# Designing a nanobody against copper chaperone CopZ

Target, CopZ from Carnobacteriaceae (possibly one domain of the protein): MKKEMKIAGMKCEGCANTVSKKFEAVSGVERAVIDLENQQAIVESEKDIPTSAFKEALADTPYEVVG

Starting nanobody, numbered sequentially like the target: DVQLVESGGGLVQAGGSLRVSCAASGRTSSINATGWFRQAPGKEREFVAAILILFRKTYYADSVKGRFTISRDSAKNTVYLQMNSLKPEDTAVYYCAADDSKVLSNPSEEGFYDYWGQGTQVTVSS

Predicted starting complex, target first:
Amino acid sequence: MKKEMKIAGMKCEGCANTVSKKFEAVSGVERAVIDLENQQAIVESEKDIPTSAFKEALADTPYEVVG
Amino acid sequence: DVQLVESGGGLVQAGGSLRVSCAASGRTSSINATGWFRQAPGKEREFVAAILILFRKTYYADSVKGRFTISRDSAKNTVYLQMNSLKPEDTAVYYCAADDSKVLSNPSEEGFYDYWGQGTQVTVSS
């Protein structure tokens, strides 16, 4: 299963690495790949994971799931 | 690891078409981007086209826009470069490159890619 999300505040490679790692720590996530130029992420998982889980994963960061 | 093999190069008349292929083997599920580069004799290797696989986004050098199309067949782990309206200036060795990074920042840059094929010669005669 794949979920595409837009991420606000993600402006550098270090930012993108942080988002990828936070998303991969969510239970059930297989990988999180970032398109930095377009501030987008795709998460692959075996199960459907609600967007709220990814918002929570970024709660202590300046980055925010906006779409 | 990842291995890339190009094929489909050859001799073609100006104005003609040719499709080159990049077959991936090994840990192909880790590949997140594939690019094509070319090197003409006496010139530096230059960017041609790239695809961000999961995002289905494509990029082209200005010199090939409208003439070349990059595409992927996921069942065969193969990326294609369809080259139409070929010109003698397109004569080069065409290299396939791939990257398995989770952050896809600069797909038009040679240094972005860690895996490279051996190249396939494309020759366009007038």
């Amino acid at each position: 299963m794949k979920k595409e999300m837009k991420i606000a505040g993600m402006k550098c490679e270090g930012c993108a690495n942080t988002v990828s790692k936070k998303f991969e720590a969510v239970s059930g996530v297989e990988r999180a790949v970032i398109d930095l130029e377009n501030q987008q992420a795709i998460v692959e998982s075996e199960k459907d994971i609600p967007t709220s889980a990814f918002k929570e994963a970024l709660a202590d960061t300046p980055y925010e799931v906006v779409g | 690891d990842v291995q890339l093999v190009e094929s489909g190069g050859g001799l073609v008349q100006a104005g003609g078409s040719l499709r080159v292929s990049c077959a991936a083997s090994g840990r192909t599920s880790s590949i997140n981007a594939t690019g094509w580069f070319r090197q003409a004799p006496g010139k530096e290797r230059e960017f041609v086209a790239a695809i961000l696989i999961l995002f289905r986004k494509t990029y082209y050098a200005d010199s090939v826009k409208g003439r070349f199309t990059i595409s992927r067949d996921s069942a065969k782990n193969t990326v294609y470069l369809q080259m139409n309206s070929l010109k003698p200036e397109d004569t080069a060795v065409y290299y396939c490159a791939a990257d398995d990074s989770k952050v896809l920042s600069n797909p038009s840059e040679e240094g972005f890619y860690d895996y490279w094929g051996q190249g396939t010669q494309v020759t366009v005669s007038s």

Every structure and binding outcome here comes from computation rather than experiment.

## The CDR2 and CDR3 loops

Problem 1. The starting nanobody is the first baseline. Its L54, in CDR2, rests against the target's strand residues K2, V33, I42 and E44, while its S101, in CDR3, grazes target V33. Suppose L54V+S101L were present. Would the nanobody be predicted to bind more poorly?

Solution. Yes, far more poorly, and the baseline stays. No reliable pose emerges. Valine may be too short for the patch leucine covers, or the larger residue at 101 may crowd the interface; this design cannot separate the two.

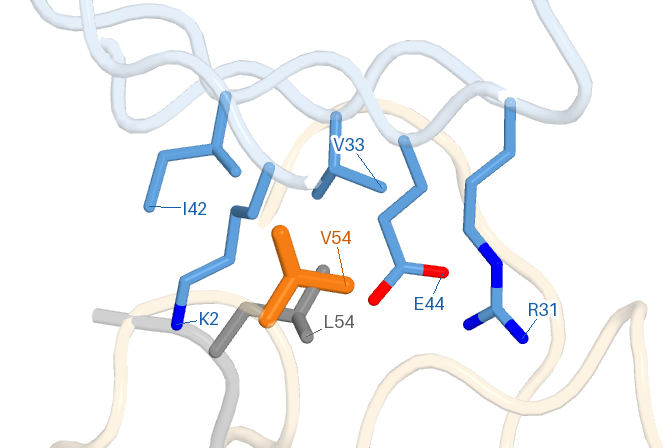
L54V near target K2, R31, V33, I42 and E44, with the old side chain gray, the new one orange and target residues blue. The close-ups each come from a single predicted structure, whose polar contacts are dashed; the description keeps to bonds found in a majority of the models.

Problem 2. Binder S105, in CDR3, hydrogen-bonds to target E13 and touches both E13 and L36. Is S105T a predicted gain, loss or wash?

Solution. A wash, so it is not adopted. T105 still touches both residues but lacks the hydrogen bond. That bond may be worth little, or the added methyl group may make up for it.

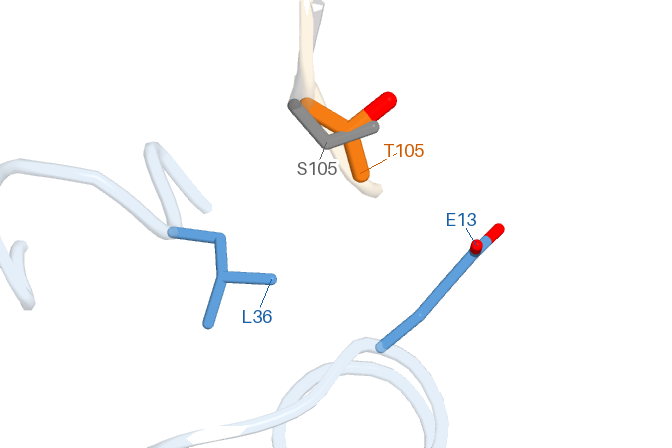
S105T beside target E13 and L36.

Problem 3. L54H alters only the binder leucine lying over target K2, V33, I42 and E44. What is the predicted consequence for binding?

Solution. Decline, and a steep one; the baseline stands. The model finds no convincing placement. Histidine's flat, polar ring is probably a poor substitute for leucine against the hydrophobic V33 and I42.

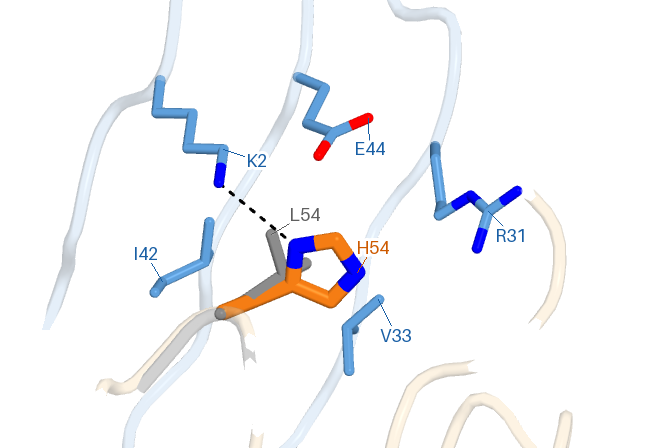
L54H among target K2, R31, V33, I42 and E44.

Problem 4. Neither binder R56, in CDR2, nor S108, in CDR3, makes lasting contact with the target. How would predicted binding shift with R56E+S108P?

Solution. It would probably strengthen, and this design becomes the baseline. E56 forms a salt bridge with target K2, while binder L54 gains a backbone hydrogen bond to K2 and loses contact with target E44. Turning a positive charge negative beside a lysine is a plausible cause. P108 stays clear of the target but could help by stiffening its loop, so neither mutation can take sole credit.

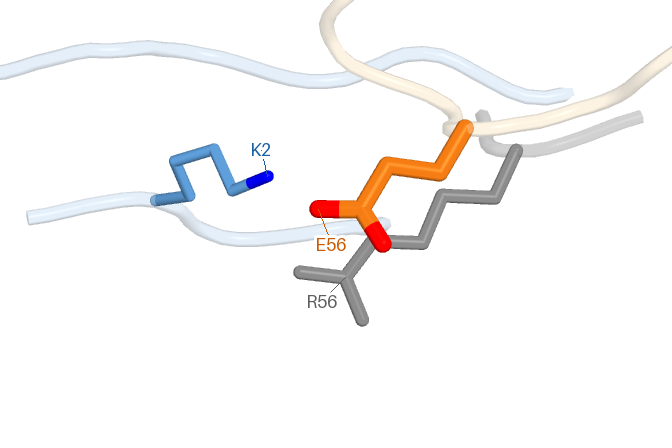
R56E beside target K2.

## Backbone pairing and neighboring side chains

Problem 5. Binder V103 nestles against target A16, N17, I34 and L36. Binder L104 touches target V33 and pairs its backbone with that of I34. Would V103Q+L104Y be expected to raise or lower binding relative to the baseline?

Solution. Lower it, most likely by a lot, so both are dropped. The complex has no dependable pose. Two larger, more polar side chains may not fit where the backbones approach so closely, though either could be responsible.

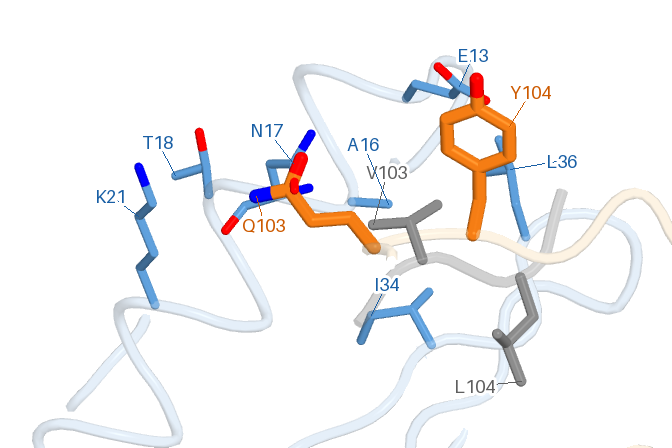
V103Q+L104Y laid onto the earlier design's pose, with target E13, A16, N17, T18, K21, I34 and L36.

Problem 6. Binder Y59, in CDR2, only brushes target D35 and E37. Binder K102 forms a salt bridge with the target's helix residue E24 and a backbone hydrogen bond with I34. Can Y59N+K102Y out-bind the baseline in the model?

Solution. No, it falls far short and is set aside. Y102 keeps the backbone bond but, being uncharged, cannot keep the salt bridge, and N59 makes no stable contact. The lost charge pair is a likely cost, although the mutation at 59 may add to it.

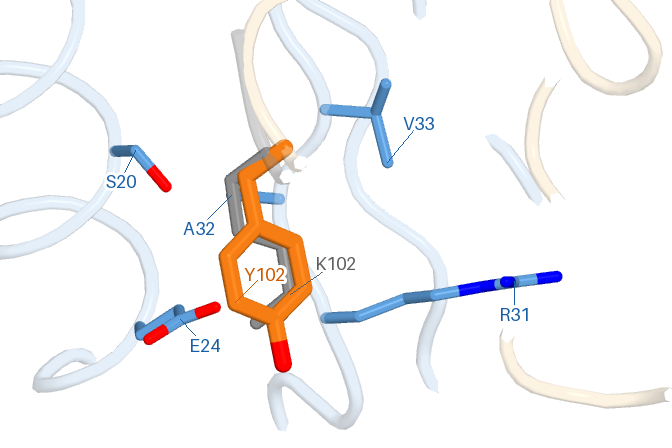
K102Y near target S20, E24, R31, A32 and V33.

Problem 7. Binder L54 now lies against target R31, V33 and I42, with its backbone bonded to K2. Binder L104 touches target V33 and pairs with I34. Suppose L54I+L104Q were present. Would predicted binding be poorer?

Solution. Yes, much poorer; the baseline is kept. Q104 preserves the old contacts, and I54 preserves the packing but not the bond to K2. Elsewhere, binder N32, F55 and V103 lose touch with target V33, A41 and I34, respectively. Isoleucine's earlier branching or glutamine's polarity may loosen the fit across both loops.

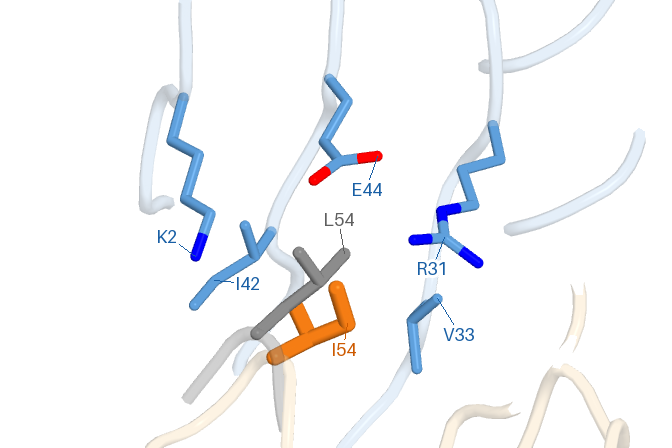
L54I among target K2, R31, V33, I42 and E44.

## The target's strand face and adjoining helices

Problem 8. Next to binder L54 and its patch of target R31, V33 and I42, binder F55 spreads over target V33, I34, D35, Q40, A41 and I42. Is L54R+F55I a predicted gain, loss or wash?

Solution. A heavy loss, with no trustworthy pose, and it is discarded. Arginine would bring positive charge near target K2 and R31, while isoleucine offers less surface than the aromatic ring. Either could disrupt this hydrophobic patch.

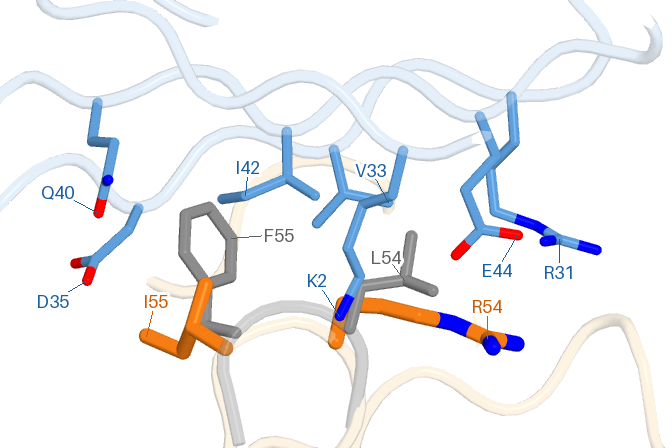
L54R+F55I with target K2, R31, V33, D35, Q40, I42 and E44.

Problem 9. Binder L104 touches target V33 and pairs with I34, while binder S105 hydrogen-bonds to target E13 and touches E13 and L36. What verdict describes the predicted effect of L104T+S105D on binding?

Solution. Decline, a large one, leaving the baseline as it is. T104 makes backbone bonds with target I34 and L36 but no longer packs against V33, and D105 has no persistent contact. Since threonine is tolerated at 105, aspartate's negative charge near E13 is one suspect; the smaller side chain at 104 is another.

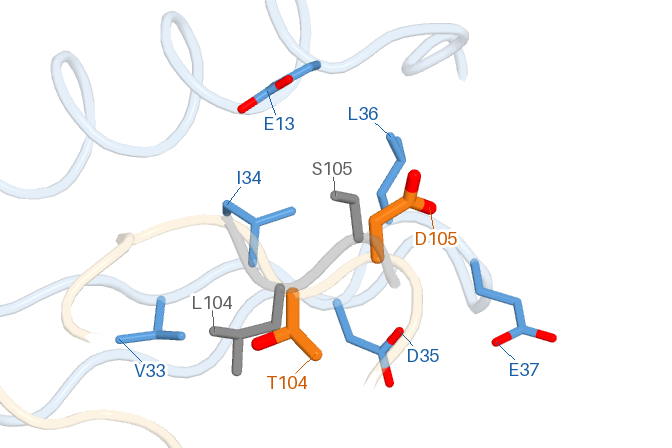
L104T+S105D with target E13, V33, I34, D35, L36 and E37.

Problem 10. Binder L54 covers target R31, V33 and I42, and its backbone bonds to K2. How would predicted binding shift with L54K alone?

Solution. It would likely weaken sharply, so leucine stays. K54 keeps the backbone bond, touches target V33 and E44, and forms a salt bridge with E44; binder K102 also gains packing against target E24. However, K54 sits near the positive target R31 and leaves I42, and binder E56 loses its bridge to target K2. The new charge pair apparently cannot pay for the repulsion and lost contacts.

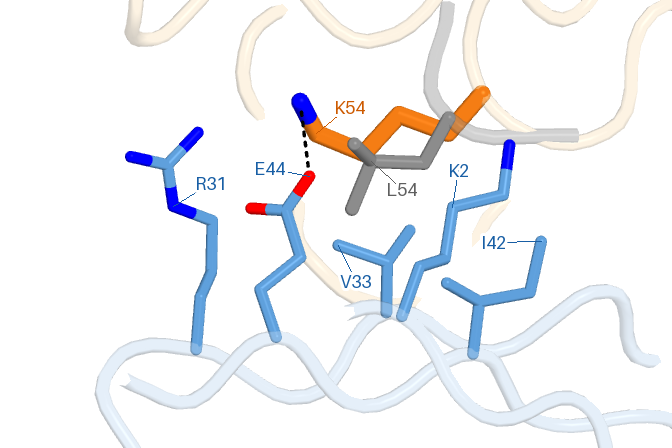
L54K among target K2, R31, V33, I42 and E44.

Problem 11. Binder K102 bridges to target E24 and pairs with I34, and binder V103 sits against target A16, N17, I34 and L36. Would K102Y+V103G be expected to raise or lower binding?

Solution. Lower it greatly, most likely, and neither is kept. No credible pose results. Tyrosine removes the charge, and glycine removes a packing side chain while making the loop more flexible. K102Y has now appeared in two much weaker predictions, though never alone.

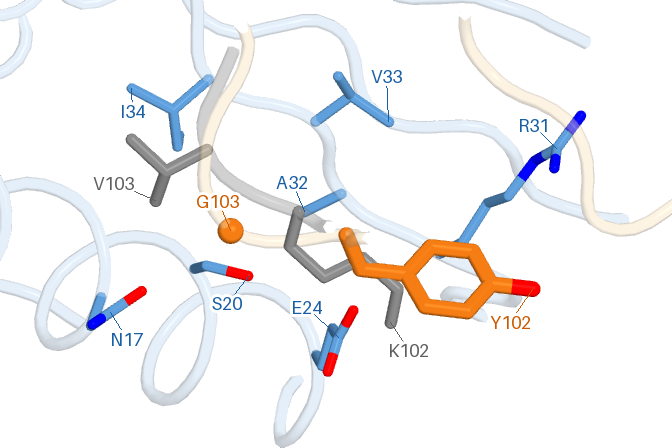
K102Y+V103G with target N17, S20, E24, R31, A32, V33 and I34.

Problem 12. Binder F55 covers target V33 through D35 and Q40 through I42, while binder V103 meets target A16, N17, I34 and L36. Can F55Y+V103S out-bind the baseline in the model?

Solution. No, it trails badly and is dropped. Its placement is uncertain. Each mutation puts a hydroxyl into a largely nonpolar contact, where shedding water may be costly without a hydrogen-bond partner. Their separate effects are unknown.

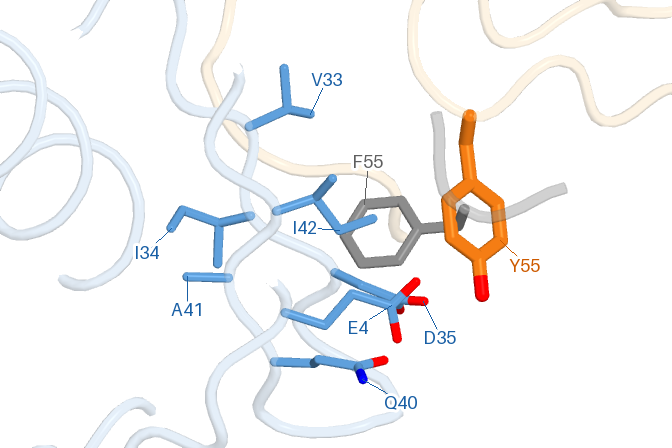
F55Y with target E4, V33, I34, D35, Q40, A41 and I42.

Problem 13. Suppose L54F replaced the binder leucine on target R31, V33 and I42 with a larger hydrophobic residue. Would predicted binding be poorer?

Solution. Yes, far poorer, with no settled pose, so the baseline holds. Alongside the histidine and lysine results, this suggests that the site selects leucine's size and shape as well as its hydrophobicity.

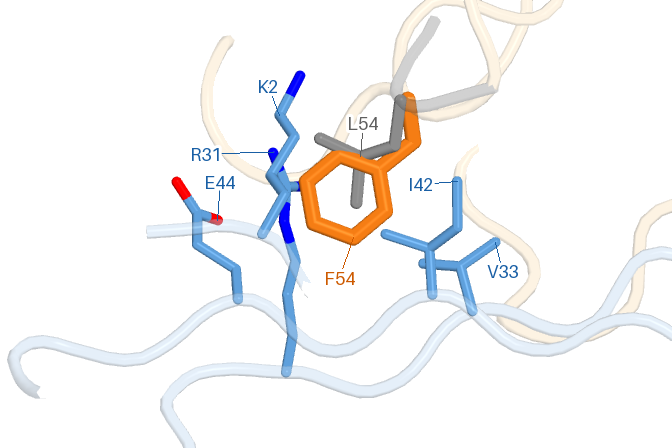
L54F among target K2, R31, V33, I42 and E44.

Problem 14. L54F+N106G combines that mutation, over the same target patch, with one at binder N106, a CDR3 residue without regular target contact. Is the prediction a gain, loss or wash?

Solution. A large loss, again without a reliable pose, and it is not adopted. L54F alone is enough to give this result, so all we learn about glycine at 106 is that it does not compensate.

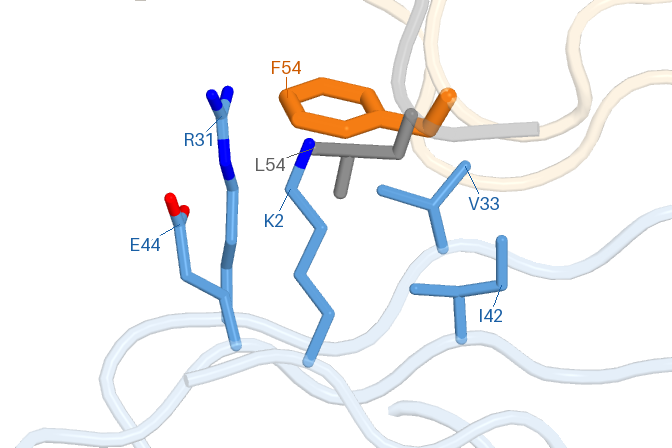
L54F in this design, with target K2, R31, V33, I42 and E44.

## The rim of the interface

Problem 15. Binder F112, in CDR3, has no sustained contact with the target. What does F112V do to predicted binding?

Solution. Improvement, and it joins the baseline. V112 does not touch the target either. Binder L54 regains target E44 and binder F55 reaches target E4, while binder S105 loses its hydrogen bond and packing with target E13. These shifts do not clearly explain the gain; the smaller residue may let CDR3 settle differently.

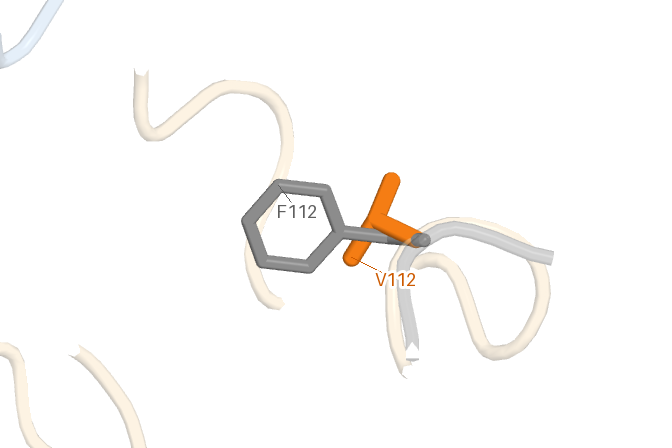
F112V, with no target residue close enough to be drawn.

Problem 16. Binder K57, in CDR2, forms a salt bridge with target D35 and a hydrogen bond with Q40. Binder S105 now touches only target L36. How would predicted binding shift with K57R+S105T?

Solution. It would probably strengthen, and both mutations enter the baseline. R57 and T105 keep the same partners, and binder V103 loses contact with target L36, so the contacts alone do not account for the result. Arginine's broad charged group may engage D35 and Q40 better. The earlier tie for S105T points toward K57R, but it came from a different baseline, so the credit remains uncertain.

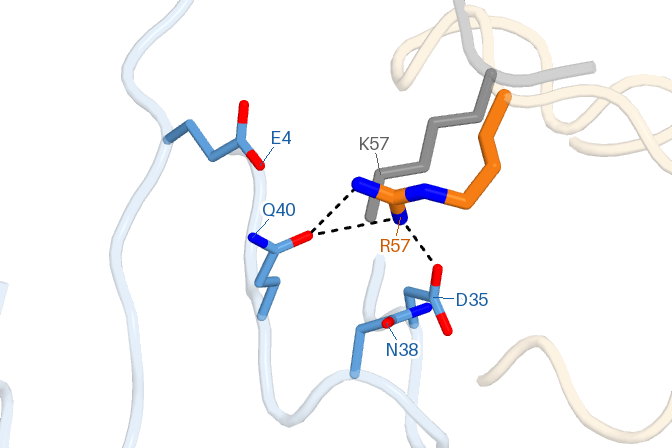
K57R near target E4, D35, N38 and Q40.

Problem 17. Binder S29, in CDR1, hydrogen-bonds through its backbone to target R31, and binder R57 engages target D35 and Q40. Would S29K+R57W be expected to raise or lower binding?

Solution. Lower it, most likely by a wide margin; both are rejected. K29 only skims R31, and W57 only skims D35 and Q40. CDR3 loosens too: binder V103 leaves target I34, and binder L104 and T105 lose their backbone bond and packing, respectively, with target L36. Removing the charge that pairs with D35 and adding a like charge near R31 are both plausible causes.

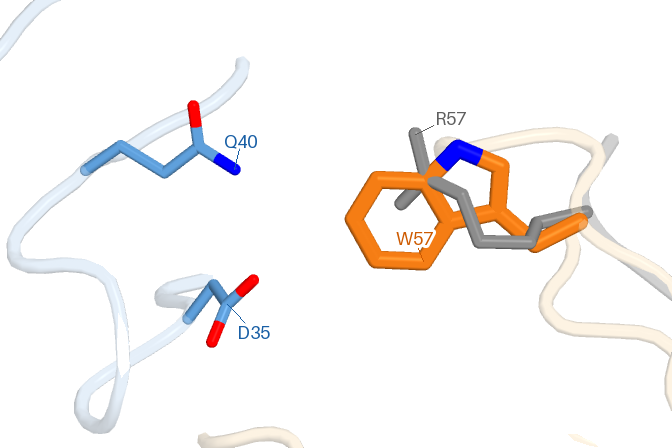
R57W near target D35 and Q40, with the old binder laid onto the new pose.

Problem 18. Binder L52, in CDR2, leans against target D35. Can L52V out-bind the baseline in the model?

Solution. No, it falls far short, and leucine is retained. V52 loses the contact, while binder V103 and T105 lose their packing against target I34 and L36, respectively. Leucine's extra reach seems to support the seating of CDR3 as well as touching D35.

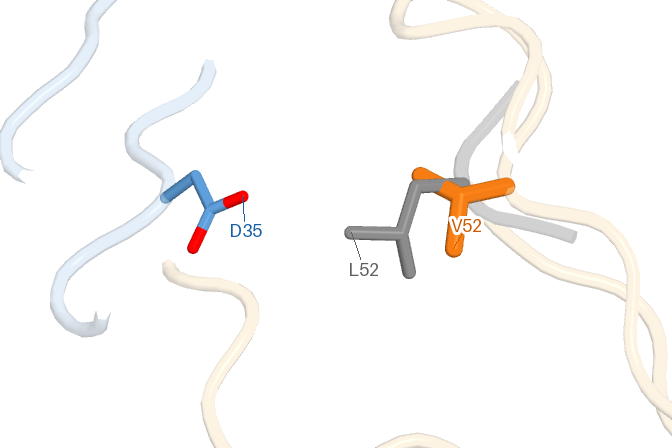
L52V beside target D35.

## The whole interface

The best design carries R56E+K57R+S105T+S108P+F112V. It is predicted to bind far better than the starting nanobody, and its modelled interface is confident.

Its sequence: DVQLVESGGGLVQAGGSLRVSCAASGRTSSINATGWFRQAPGKEREFVAAILILFERTYYADSVKGRFTISRDSAKNTVYLQMNSLKPEDTAVYYCAADDSKVLTNPPEEGVYDYWGQGTQVTVSS

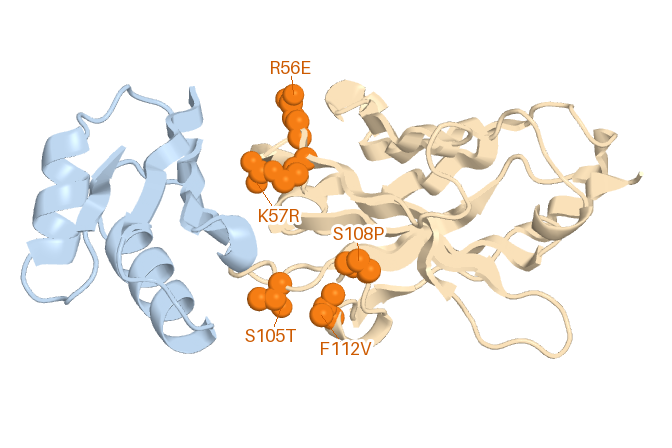
The whole final complex, with the target pale blue, the binder pale orange and side chains that differ from the start as orange spheres.

The predictions favor a hydrophobic center formed by binder L54 and F55 over target V33 and I42, with L52 against target D35. Single mutations support leucine at both 52 and 54. Phenylalanine at 55 makes broad contact, but is only ever replaced together with another residue.

In CDR3, the favored arrangement pairs the backbones of binder K102 and L104 with target I34, and that of L104 also with target L36. It has compact, nonpolar V103 against target A16, N17 and I34, L104 against target V33, and a small neutral residue at 105 beside target L36. In CDR1, the backbones of binder S29 and I31 and residue N32 hydrogen-bond to target R31.

Around this center, the predictions favor complementary charges: binder E56 for target K2, R57 for target D35 and K102 for target E24. Away from direct contact, valine is preferred to phenylalanine at binder position 112, and proline at 108 is at least compatible.

The predictions argue most directly against shortening binder L52 or putting a ring or positive charge at 54. With less certainty, because these mutations come in pairs, they also discourage replacing F55, V103 or L104, removing the positive charge at 57 or 102, and placing lysine at 29 or aspartate at 105.